The target is a type II toxin-antitoxin system RelE/ParE family toxin from bacteria.

Target sequence: MVQVHISRPAEADLEHIFAVSLERWGEDGRARYLALVKAAFHAIASDPKGPTTRDRSALLAGTRSLHLRHVPGDHRVRDPVHVIFYRAGRASVEIVRVLHERMDPGDHLPRPSSRRRARRR

Starting nanobody, numbered sequentially along the chain: QVQLQESGGGLVQPGGSLRLSCAASGFTISDYDMSWVRQAPGEGREWVSDIWRILGLTYYADSVKGRFTIARDNVKNTLYLLMDSLKSDDTAVYYCARNGDRNTFGINPAYWGQGTQVTVSS

This is the structural model for those sequences.
């Protein structure tokens, strides 16, 4: 398994998702959604380019996604609606965002890096 | 300098209870995802429970749901695993584990204690 890192934007996404899950479905529903998200991170860490993942390089180079509906197993979550966006490296994966399926990911992913130009040097 | 010291294991009869402790030093326990991982003889490691820095949310493996409770005491900088209704299948060495850094999620423990033996036998 590779290391899984979570970006600060993805951490904020998860905080919001779990707050909404608690409000809509109570503590038990939030716990099931947390278990599903955890299983998704395990699946990504085990096979970052596995068959249930999608290449998202057209949006941002090196980016892939996994829709929670495609996580294997019985997670007892009705109609999961979130998509995990991540970058896969050689020894690690960074979770970039966790977005609702109705969101346009182009509006919410970081733009291609301009860091070299922005540093001037 | 990160150190994790487990204690509280022992021999217990089926149906019994134990509280495992993990004293942490070199870091603040609430800043990281923390886990309990067990290894039975001749088996691979089984991930039992974690507590996430995100909202203090807890996760349990299906094999222990309803019987085990993870908790932390931020004043004592100590992680706990409260184990009830113990079965022979719970016999294992139990390890406390910490995520590698604040950005590493709790499925990749990087620091491990030495473990504490739990034996459930009549």
């Amino acid at each position: 398994m590779v290391q899984v890192h979570i970006s600060r934007p993805a951490e904020a996404d998860l905080e919001h998702i779990f707050a909404v899950s608690l409000e809509r479905w109570g503590e038990d529903g939030r716990a099931r959604y947390l278990a599903l998200v955890k299983a998704a991170f395990h699946a990504i860490a085990s096979d970052p380019k596995g068959p249930t993942t999608r290449d998202r390089s057209a949006l941002l180079a090196g980016t892939r996604s996994l829709h929670l509906r495609h996580v294997p197993g019985d997670h007892r979550v009705r109609d999961p609606v979130h998509v995990i966006f991540y970058r896969a490296g050689r020894a690690s994966v960074e979770i970039v965002r966790v977005l609702h399926e109705r969101m346009d990911p182009g509006d919410h992913l970081p733009r291609p890096s301009s860091r070299r130009r922005a540093r001037r040097r | 300098q990160v150190q994790l010291q487990e204690s509280g294991g022992g021999l217990v009869q089926p149906g019994g209870s134990l509280r495992l402790s993990c004293a942490a030093s070199g870091f603040t326990i609430s800043d990281y995802d923390m886990s309990w991982v067990r290894q039975a003889p001749g088996e691979g490691r089984e991930w039992v429970s974690d507590i996430w820095r995100i909202l203090g949310l807890t996760y349990y493996a299906d094999s222990v749901k309803g019987r085990f409770t993870i908790a932390r005491d931020n004043v004592k900088n100590t992680l706990y695993l409260l184990m009830d209704s113990l079965k022979s299948d719970d016999t294992a060495v139990y390890y406390c584990a910490r995520n590698g850094d604040r950005n590493t999620f709790g499925i990749n423990p990087a620091y491990w204690g030495q473990g504490t033996q739990v034996t459930v036998s009549s």

Every structure and binding outcome discussed here is a computational prediction, with nothing measured.

## Design 1: L57W

The predicted grip of the L57W variant is much looser than that of the starting design. L57, in CDR2, rests against the target's F18, R30 and L34, while the tryptophan version cannot be placed reliably on the target. Leucine suits this largely nonpolar patch, and my inference is that a broad, rigid indole has the wrong shape for it. L57 stays.

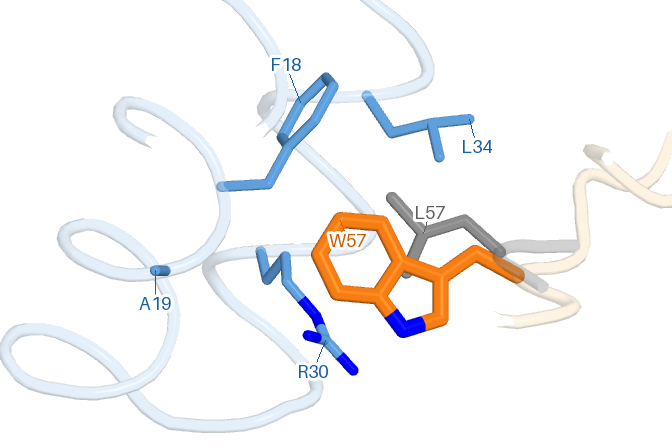
L57W overlaid on the earlier pose, with the old side chain gray, the new one orange and target residues F18, A19, R30 and L34 blue. Only one of the repeated predictions is pictured each time, with dashes for its possible hydrogen bonds; the text counts only contacts that most of the models share.

## Design 2: D50S

For binding to the target, D50S is predicted to be harmful. D50 in CDR2 forms a salt bridge with the target's K38. Serine is shorter and uncharged, and the variant has no dependable binding pose. A hydroxyl is probably a poor substitute for a carboxylate beside that lysine, so the starting design remains the best so far.

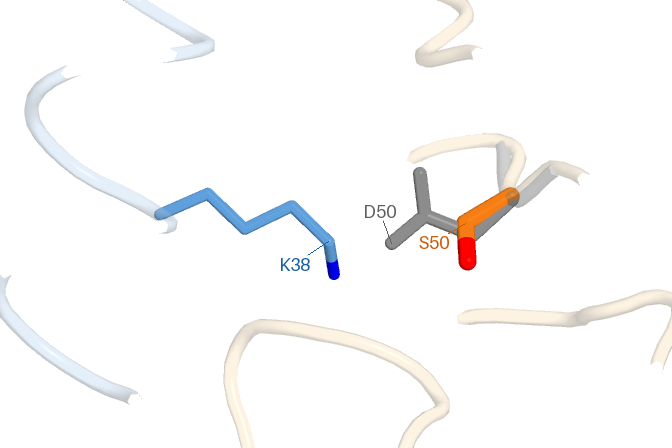
D50S overlaid on the earlier pose, with the target's K38.

## Design 3: D50Y

With D50Y, affinity for the target is expected to fall sharply. Tyrosine offers more reach than serine, but it too gives up the negative charge that pairs with the target's K38, and no convincing complex emerges. Losing the salt bridge would account for both results, and the large ring may add crowding. Aspartate is kept.

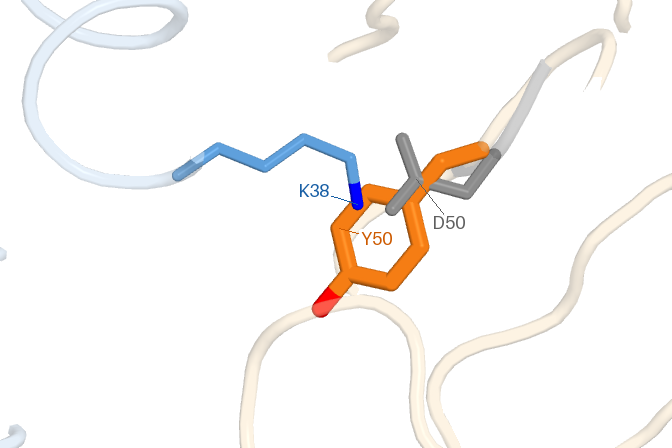
D50Y superimposed on the earlier pose, beside the target's K38.

## Design 4: D31K

If I had to sum up the prediction for D31K, it'd be much worse. D31 lies in CDR1 and has no lasting contact with the target, yet reversing its charge leaves the binding pose uncertain. The contacts don't explain this. A longer-range electrostatic effect or a change in loop shape is possible, and the mutation is dropped.

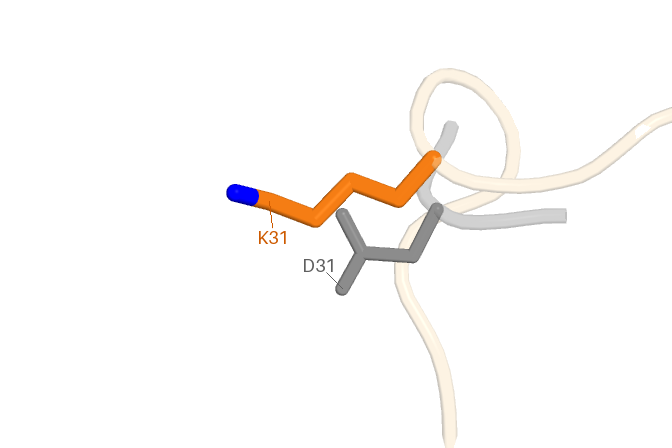
D31K, with no target residue near enough to be drawn.

## Design 5: I107Q

For modelled binding, I107Q is strongly detrimental. I107 in CDR3 nestles against the target's V4, K38 and F41, whereas the glutamine variant finds no reliable placement. Valine, phenylalanine and the hydrocarbon stem of lysine make greasy surroundings. An amide there would probably shed water without finding hydrogen bonds to compensate, so I107 stays.

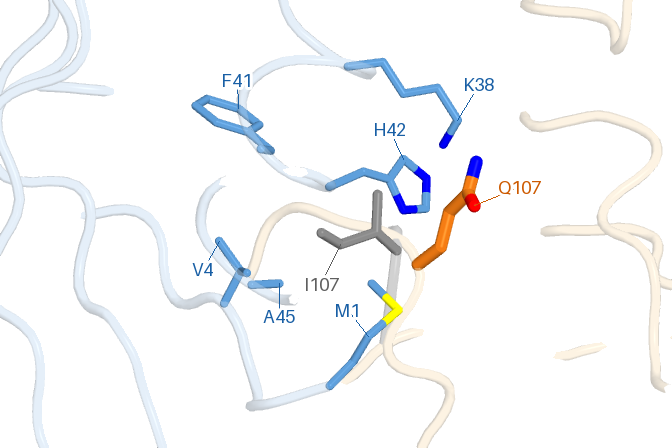
I107Q overlaid on the earlier pose, among the target's M1, V4, K38, F41, H42 and A45.

## Design 6: N103T

With N103T installed, the nanobody is predicted to be an inferior binder. N103 in CDR3 makes a backbone-to-backbone hydrogen bond with I6 in a strand of the target, and with threonine the pose becomes doubtful. Threonine has the same backbone groups, so that bond alone doesn't explain the loss. The side chain may influence how the loop presents its backbone. Asparagine is retained.

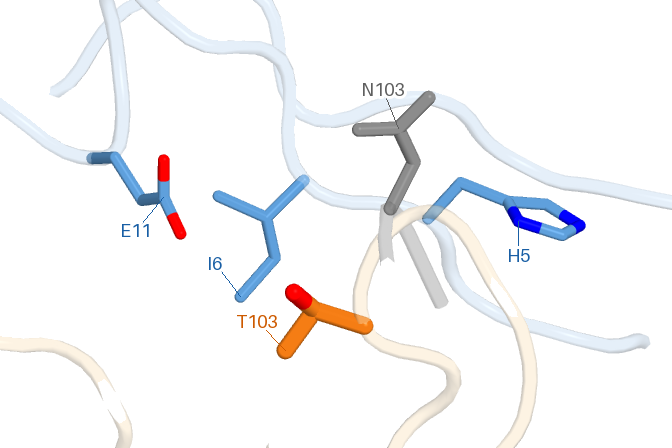
N103T, with the target's H5, I6 and E11.

## Design 7: Y59W

The computed grip of the Y59W variant on the target loosens. Y59 in CDR2 lies along a target helix, touching L34, A35 and K38. Tryptophan keeps the aromatic character but yields no trustworthy pose. The wider double ring may fit less neatly against the helix, though the loss of the hydroxyl could also matter. Y59 stays.

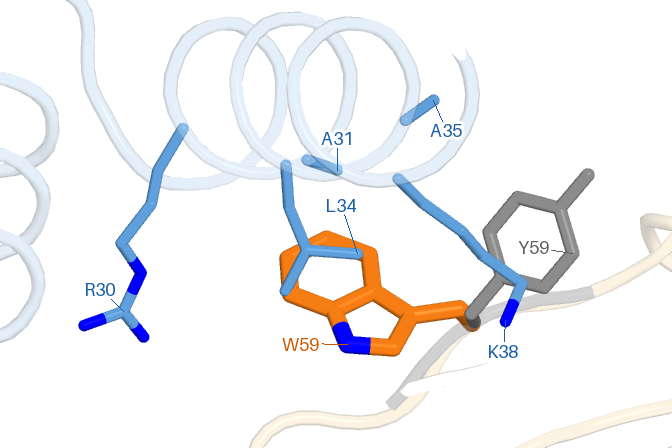
Y59W superimposed on the earlier pose, with the target's R30, A31, L34, A35 and K38.

## Design 8: F105W

F105W comes out as harmful to predicted binding. F105 in CDR3 hydrogen bonds through its backbone to the backbone of the target's V4, while its ring sits against V4, I6 and F41. The tryptophan variant cannot be positioned with any certainty. I suspect that fitting a larger ring between the target's strand and helix would pull the backbone out of line. The starting design is still the best so far.

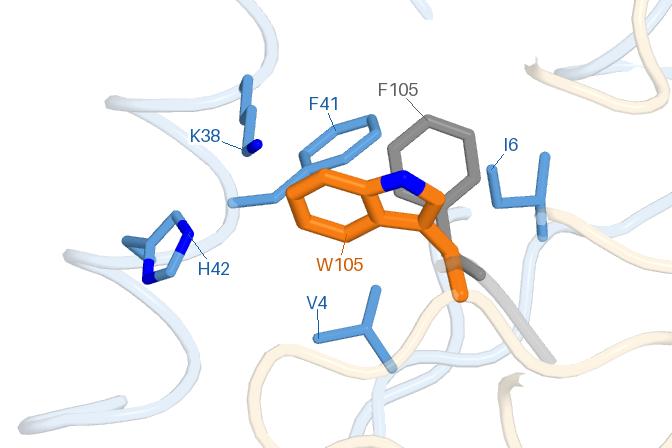
F105W, with the target's V4, I6, K38, F41 and H42.

## Design 9: T58I

With T58I, affinity for the target is expected to rise substantially. Position 58 in CDR2 only grazes the target's L34, whether it holds threonine or isoleucine. The contacts change elsewhere: the binder's N108 gains contact with the target's M1, a hydrogen bond to the M1 backbone, and another from its own backbone to the target's Q3. Meanwhile the binder's W52 loses touch with the target's F18.

Isoleucine keeps threonine's branching at the beta carbon but replaces the hydroxyl with hydrocarbon. The benefit looks indirect, perhaps a small change in how the nanobody is seated. T58I is carried forward in the new best design so far.

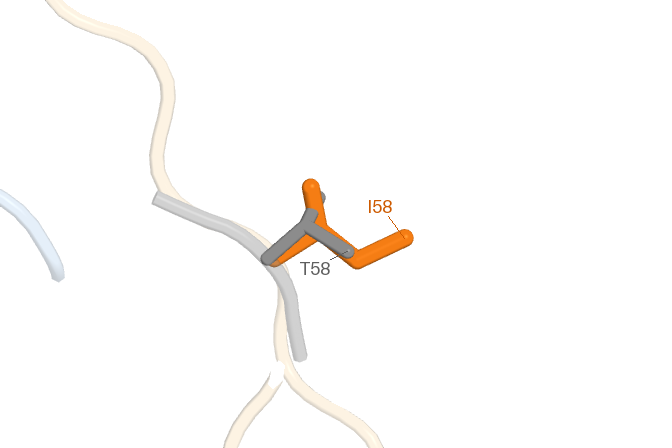
T58I, with no target residue close enough to show.

## Design 10: D50H

In short, the prediction for D50H is much worse than for T58I alone. The binder again gives up the aspartate that pairs with the target's K38, and again no clear pose results. Histidine can hydrogen bond, but it is ordinarily neutral or positive. Together with serine and tyrosine, it suggests that the negative charge is what counts here, and D50 is kept.

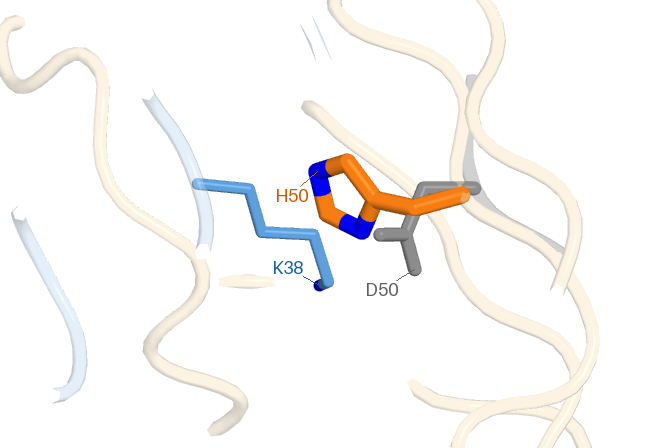
D50H overlaid on the earlier pose, next to the target's K38.

## Design 11: N103V

For computed binding to the target, N103V is highly detrimental. In the best design so far, N103 leans on the target's H5 and pairs with the backbone of its I6. The valine variant has no well-defined placement. Like threonine, valine is short and branches right beside the backbone, a shape that may not support this part of the loop. The mutation is discarded.

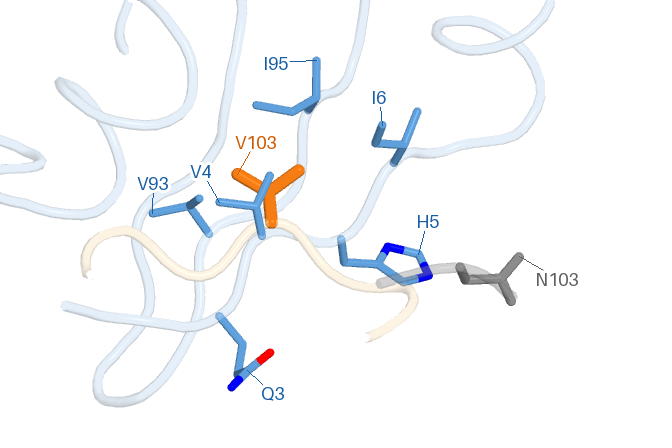
N103V overlaid on the earlier pose, with the target's Q3, V4, H5, I6, V93 and I95.

## Design 12: N99A

With N99A installed, the nanobody is predicted to be a superior binder. Position 99 is near the start of CDR3, and neither asparagine nor alanine makes a persistent contact with the target, so the contacts offer no explanation. A small nonpolar side chain may help the loop settle into its binding shape. The best design so far now carries T58I and N99A.

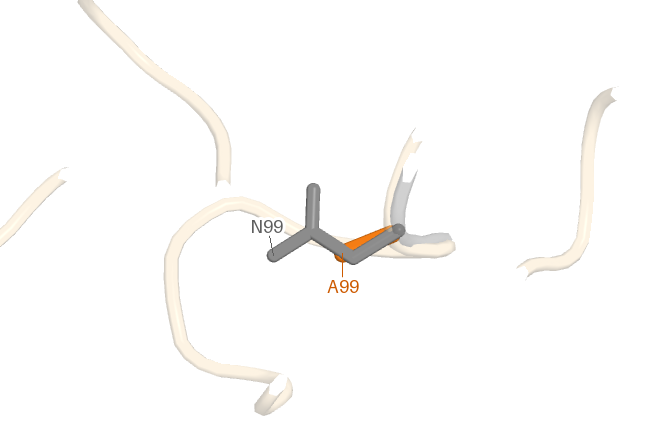
N99A, with no target residue within drawing distance.

## Design 13: N103S

The modelled grip of the N103S variant loosens greatly. Where N103 bonds to the backbone of the target's I6, S103 hydrogen bonds to its Q3. The binder's R102 takes over the I6 backbone pairing and forms a salt bridge with the target's E94, and the binder's W47 comes against the target's K38. However, the binder's F105 loses both its backbone bond and its packing with the target's V4.

I read this as CDR3 slipping along the target strand, with the new contacts failing to make up for the disturbance to F105. N103 stays.

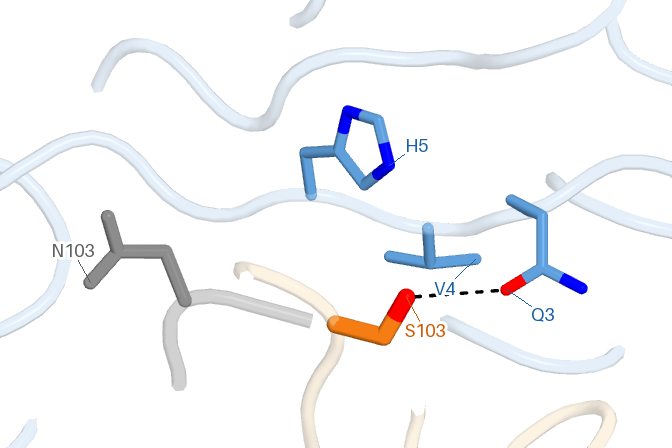
N103S, with the old binder overlaid on the new pose and the target's Q3, V4 and H5.

## Design 14: I54H

For binding to the target, I54H is predicted to be very harmful. In the best design so far, I54 in CDR2 lies against the target's E11. Histidine might seem a natural partner for a glutamate, but the variant gives no credible complex. Isoleucine probably supplies a nonpolar fit against this helix that a flat, polar ring cannot reproduce, so it is retained.

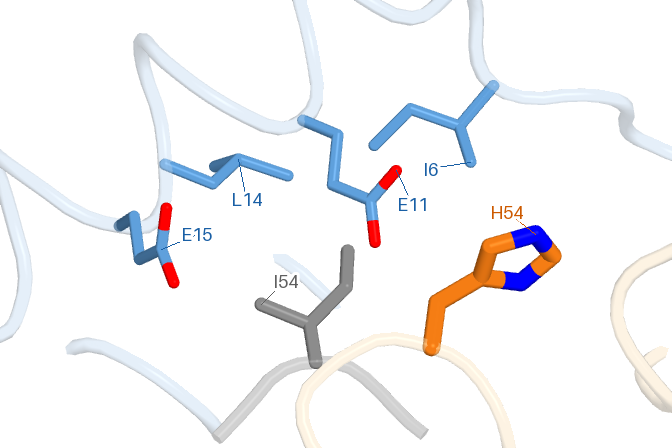
I54H, with the target's I6, E11, L14 and E15.

## Design 15: N103M

With N103M, affinity is expected to stay about where it is. M103 preserves asparagine's backbone hydrogen bond with the target's I6 and also lies against its H5 and S7. Those added contacts bring no clear gain, so the best design so far keeps N103.

The result does suggest that the amide is dispensable. Asparagine and methionine both extend further than serine, threonine or valine, and neither branches at the beta carbon. That combination may help keep the loop aligned with the target strand.

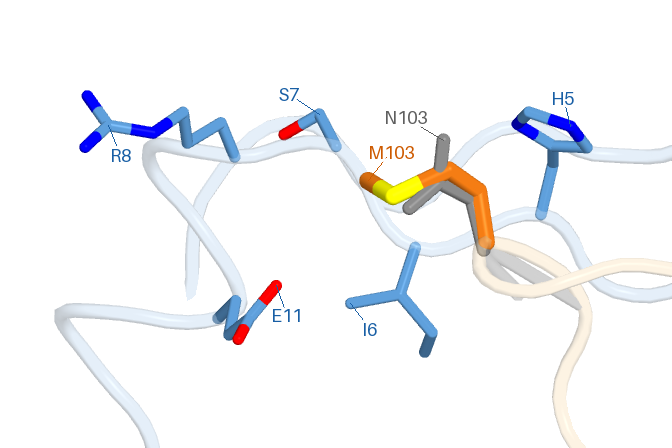
N103M, with the target's H5, I6, S7, R8 and E11.

## Design 16: T104L

My summary of the computed result for T104L is far worse. T104 in CDR3 only brushes the target's Q3, V4 and H5. Leucine instead settles against V4, I6 and F41, the target patch used by the binder's F105, and F105 loses its packing against V4. The new hydrophobic side chain seems to compete with its neighbour for the same site. Threonine stays.

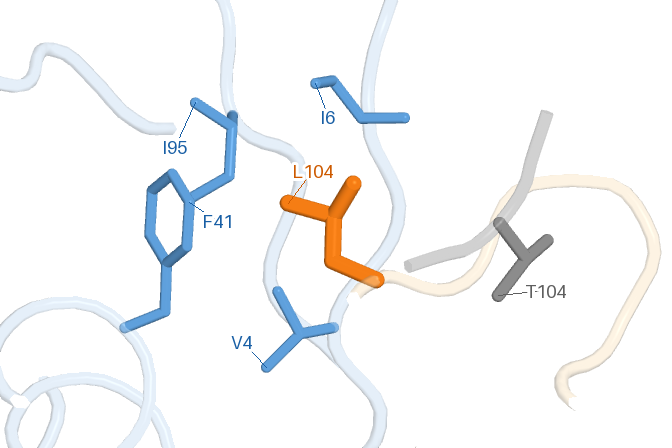
T104L, with the old binder overlaid on the new pose and the target's V4, I6, F41 and I95.

## Design 17: L57I

For predicted binding, L57I is severely detrimental. L57 fits against the target's F18, R30 and L34, and merely moving its branch point toward the backbone leaves the pose unresolved. The two isomers share size and greasiness, so this result, like the one for tryptophan, points to a need for leucine's particular shape. L57 is kept.

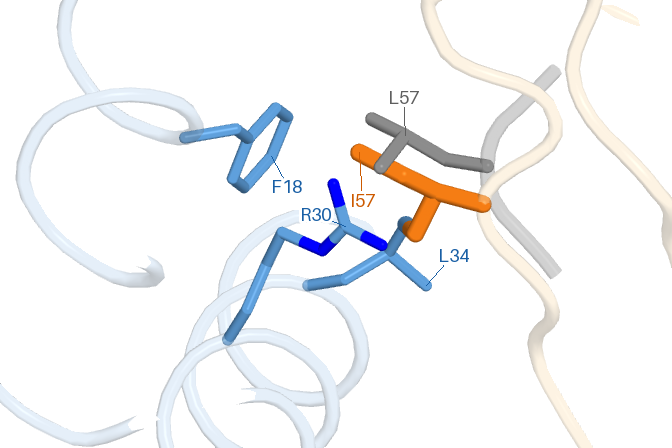
L57I, with the target's F18, R30 and L34.

## Design 18: G100A

With G100A installed, the nanobody is expected to be a better binder. G100 in CDR3 has no consistent contact with the target, and alanine just skims the target's Q3. So light a touch seems unlikely to explain the gain. Alanine allows fewer backbone conformations than glycine, which may lower the cost of ordering CDR3 on binding. G100A is carried forward.

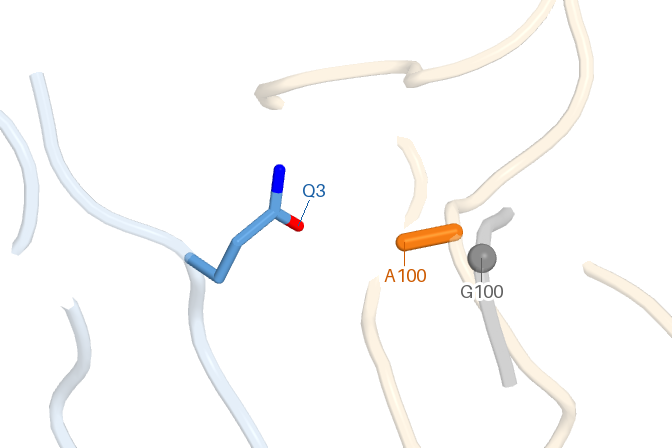
G100A, with the target's Q3.

## The final design and what the target wants

The best design overall combines T58I, N99A and G100A. It is predicted to bind far better than the starting nanobody, and its interface is modelled with confidence.

Final sequence: QVQLQESGGGLVQPGGSLRLSCAASGFTISDYDMSWVRQAPGEGREWVSDIWRILGLIYYADSVKGRFTIARDNVKNTLYLLMDSLKSDDTAVYYCARAADRNTFGINPAYWGQGTQVTVSS

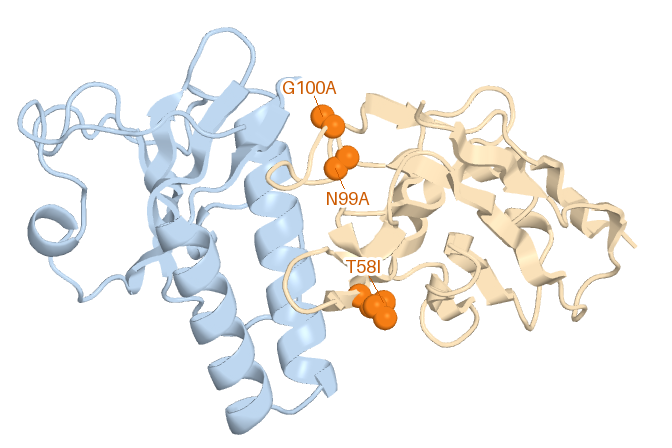
The whole final complex, with the target pale blue, the binder pale orange and the side chains changed by T58I, N99A and G100A as orange spheres.

The predictions favor a CDR3 that pairs with the target's N-terminal strand, with the backbones of binder N103 and F105 bonded to those of target I6 and V4. Beside that pairing, they favor phenylalanine at 105 and a nonpolar isoleucine at 107 to cover the target's patch around V4 and F41. Binder position 103 accepts asparagine or methionine, and 104 does better with threonine, which hydrogen bonds to the target's H5 in the final model. The binder's N108 holds the target's M1 and Q3.

On the target's helices, the predictions favor a negative charge at binder position 50 facing K38, isoleucine at 54 against E11, leucine at 57 against F18, R30 and L34, and tyrosine at 59 against A35 and K38. The final model also sets binder W52 against target L34, K38 and F41, and binder L55 against target E15. Salt bridges join binder R53 to target E11 and framework D62 to target R76, although the binder's K65 puts a like charge near that arginine. No mutation tests these additional positions.

The predictions argue against removing the charge at 50, reversing it at 31, making 54 or 107 polar, reshaping 57 or enlarging the rings at 59 and 105. They also disfavor serine, threonine or valine at 103 and a competing leucine at 104. They favor keeping the main contact residues and making modest nonpolar changes where the binder has little or no contact with the target: isoleucine at 58, and alanine at 99 and 100.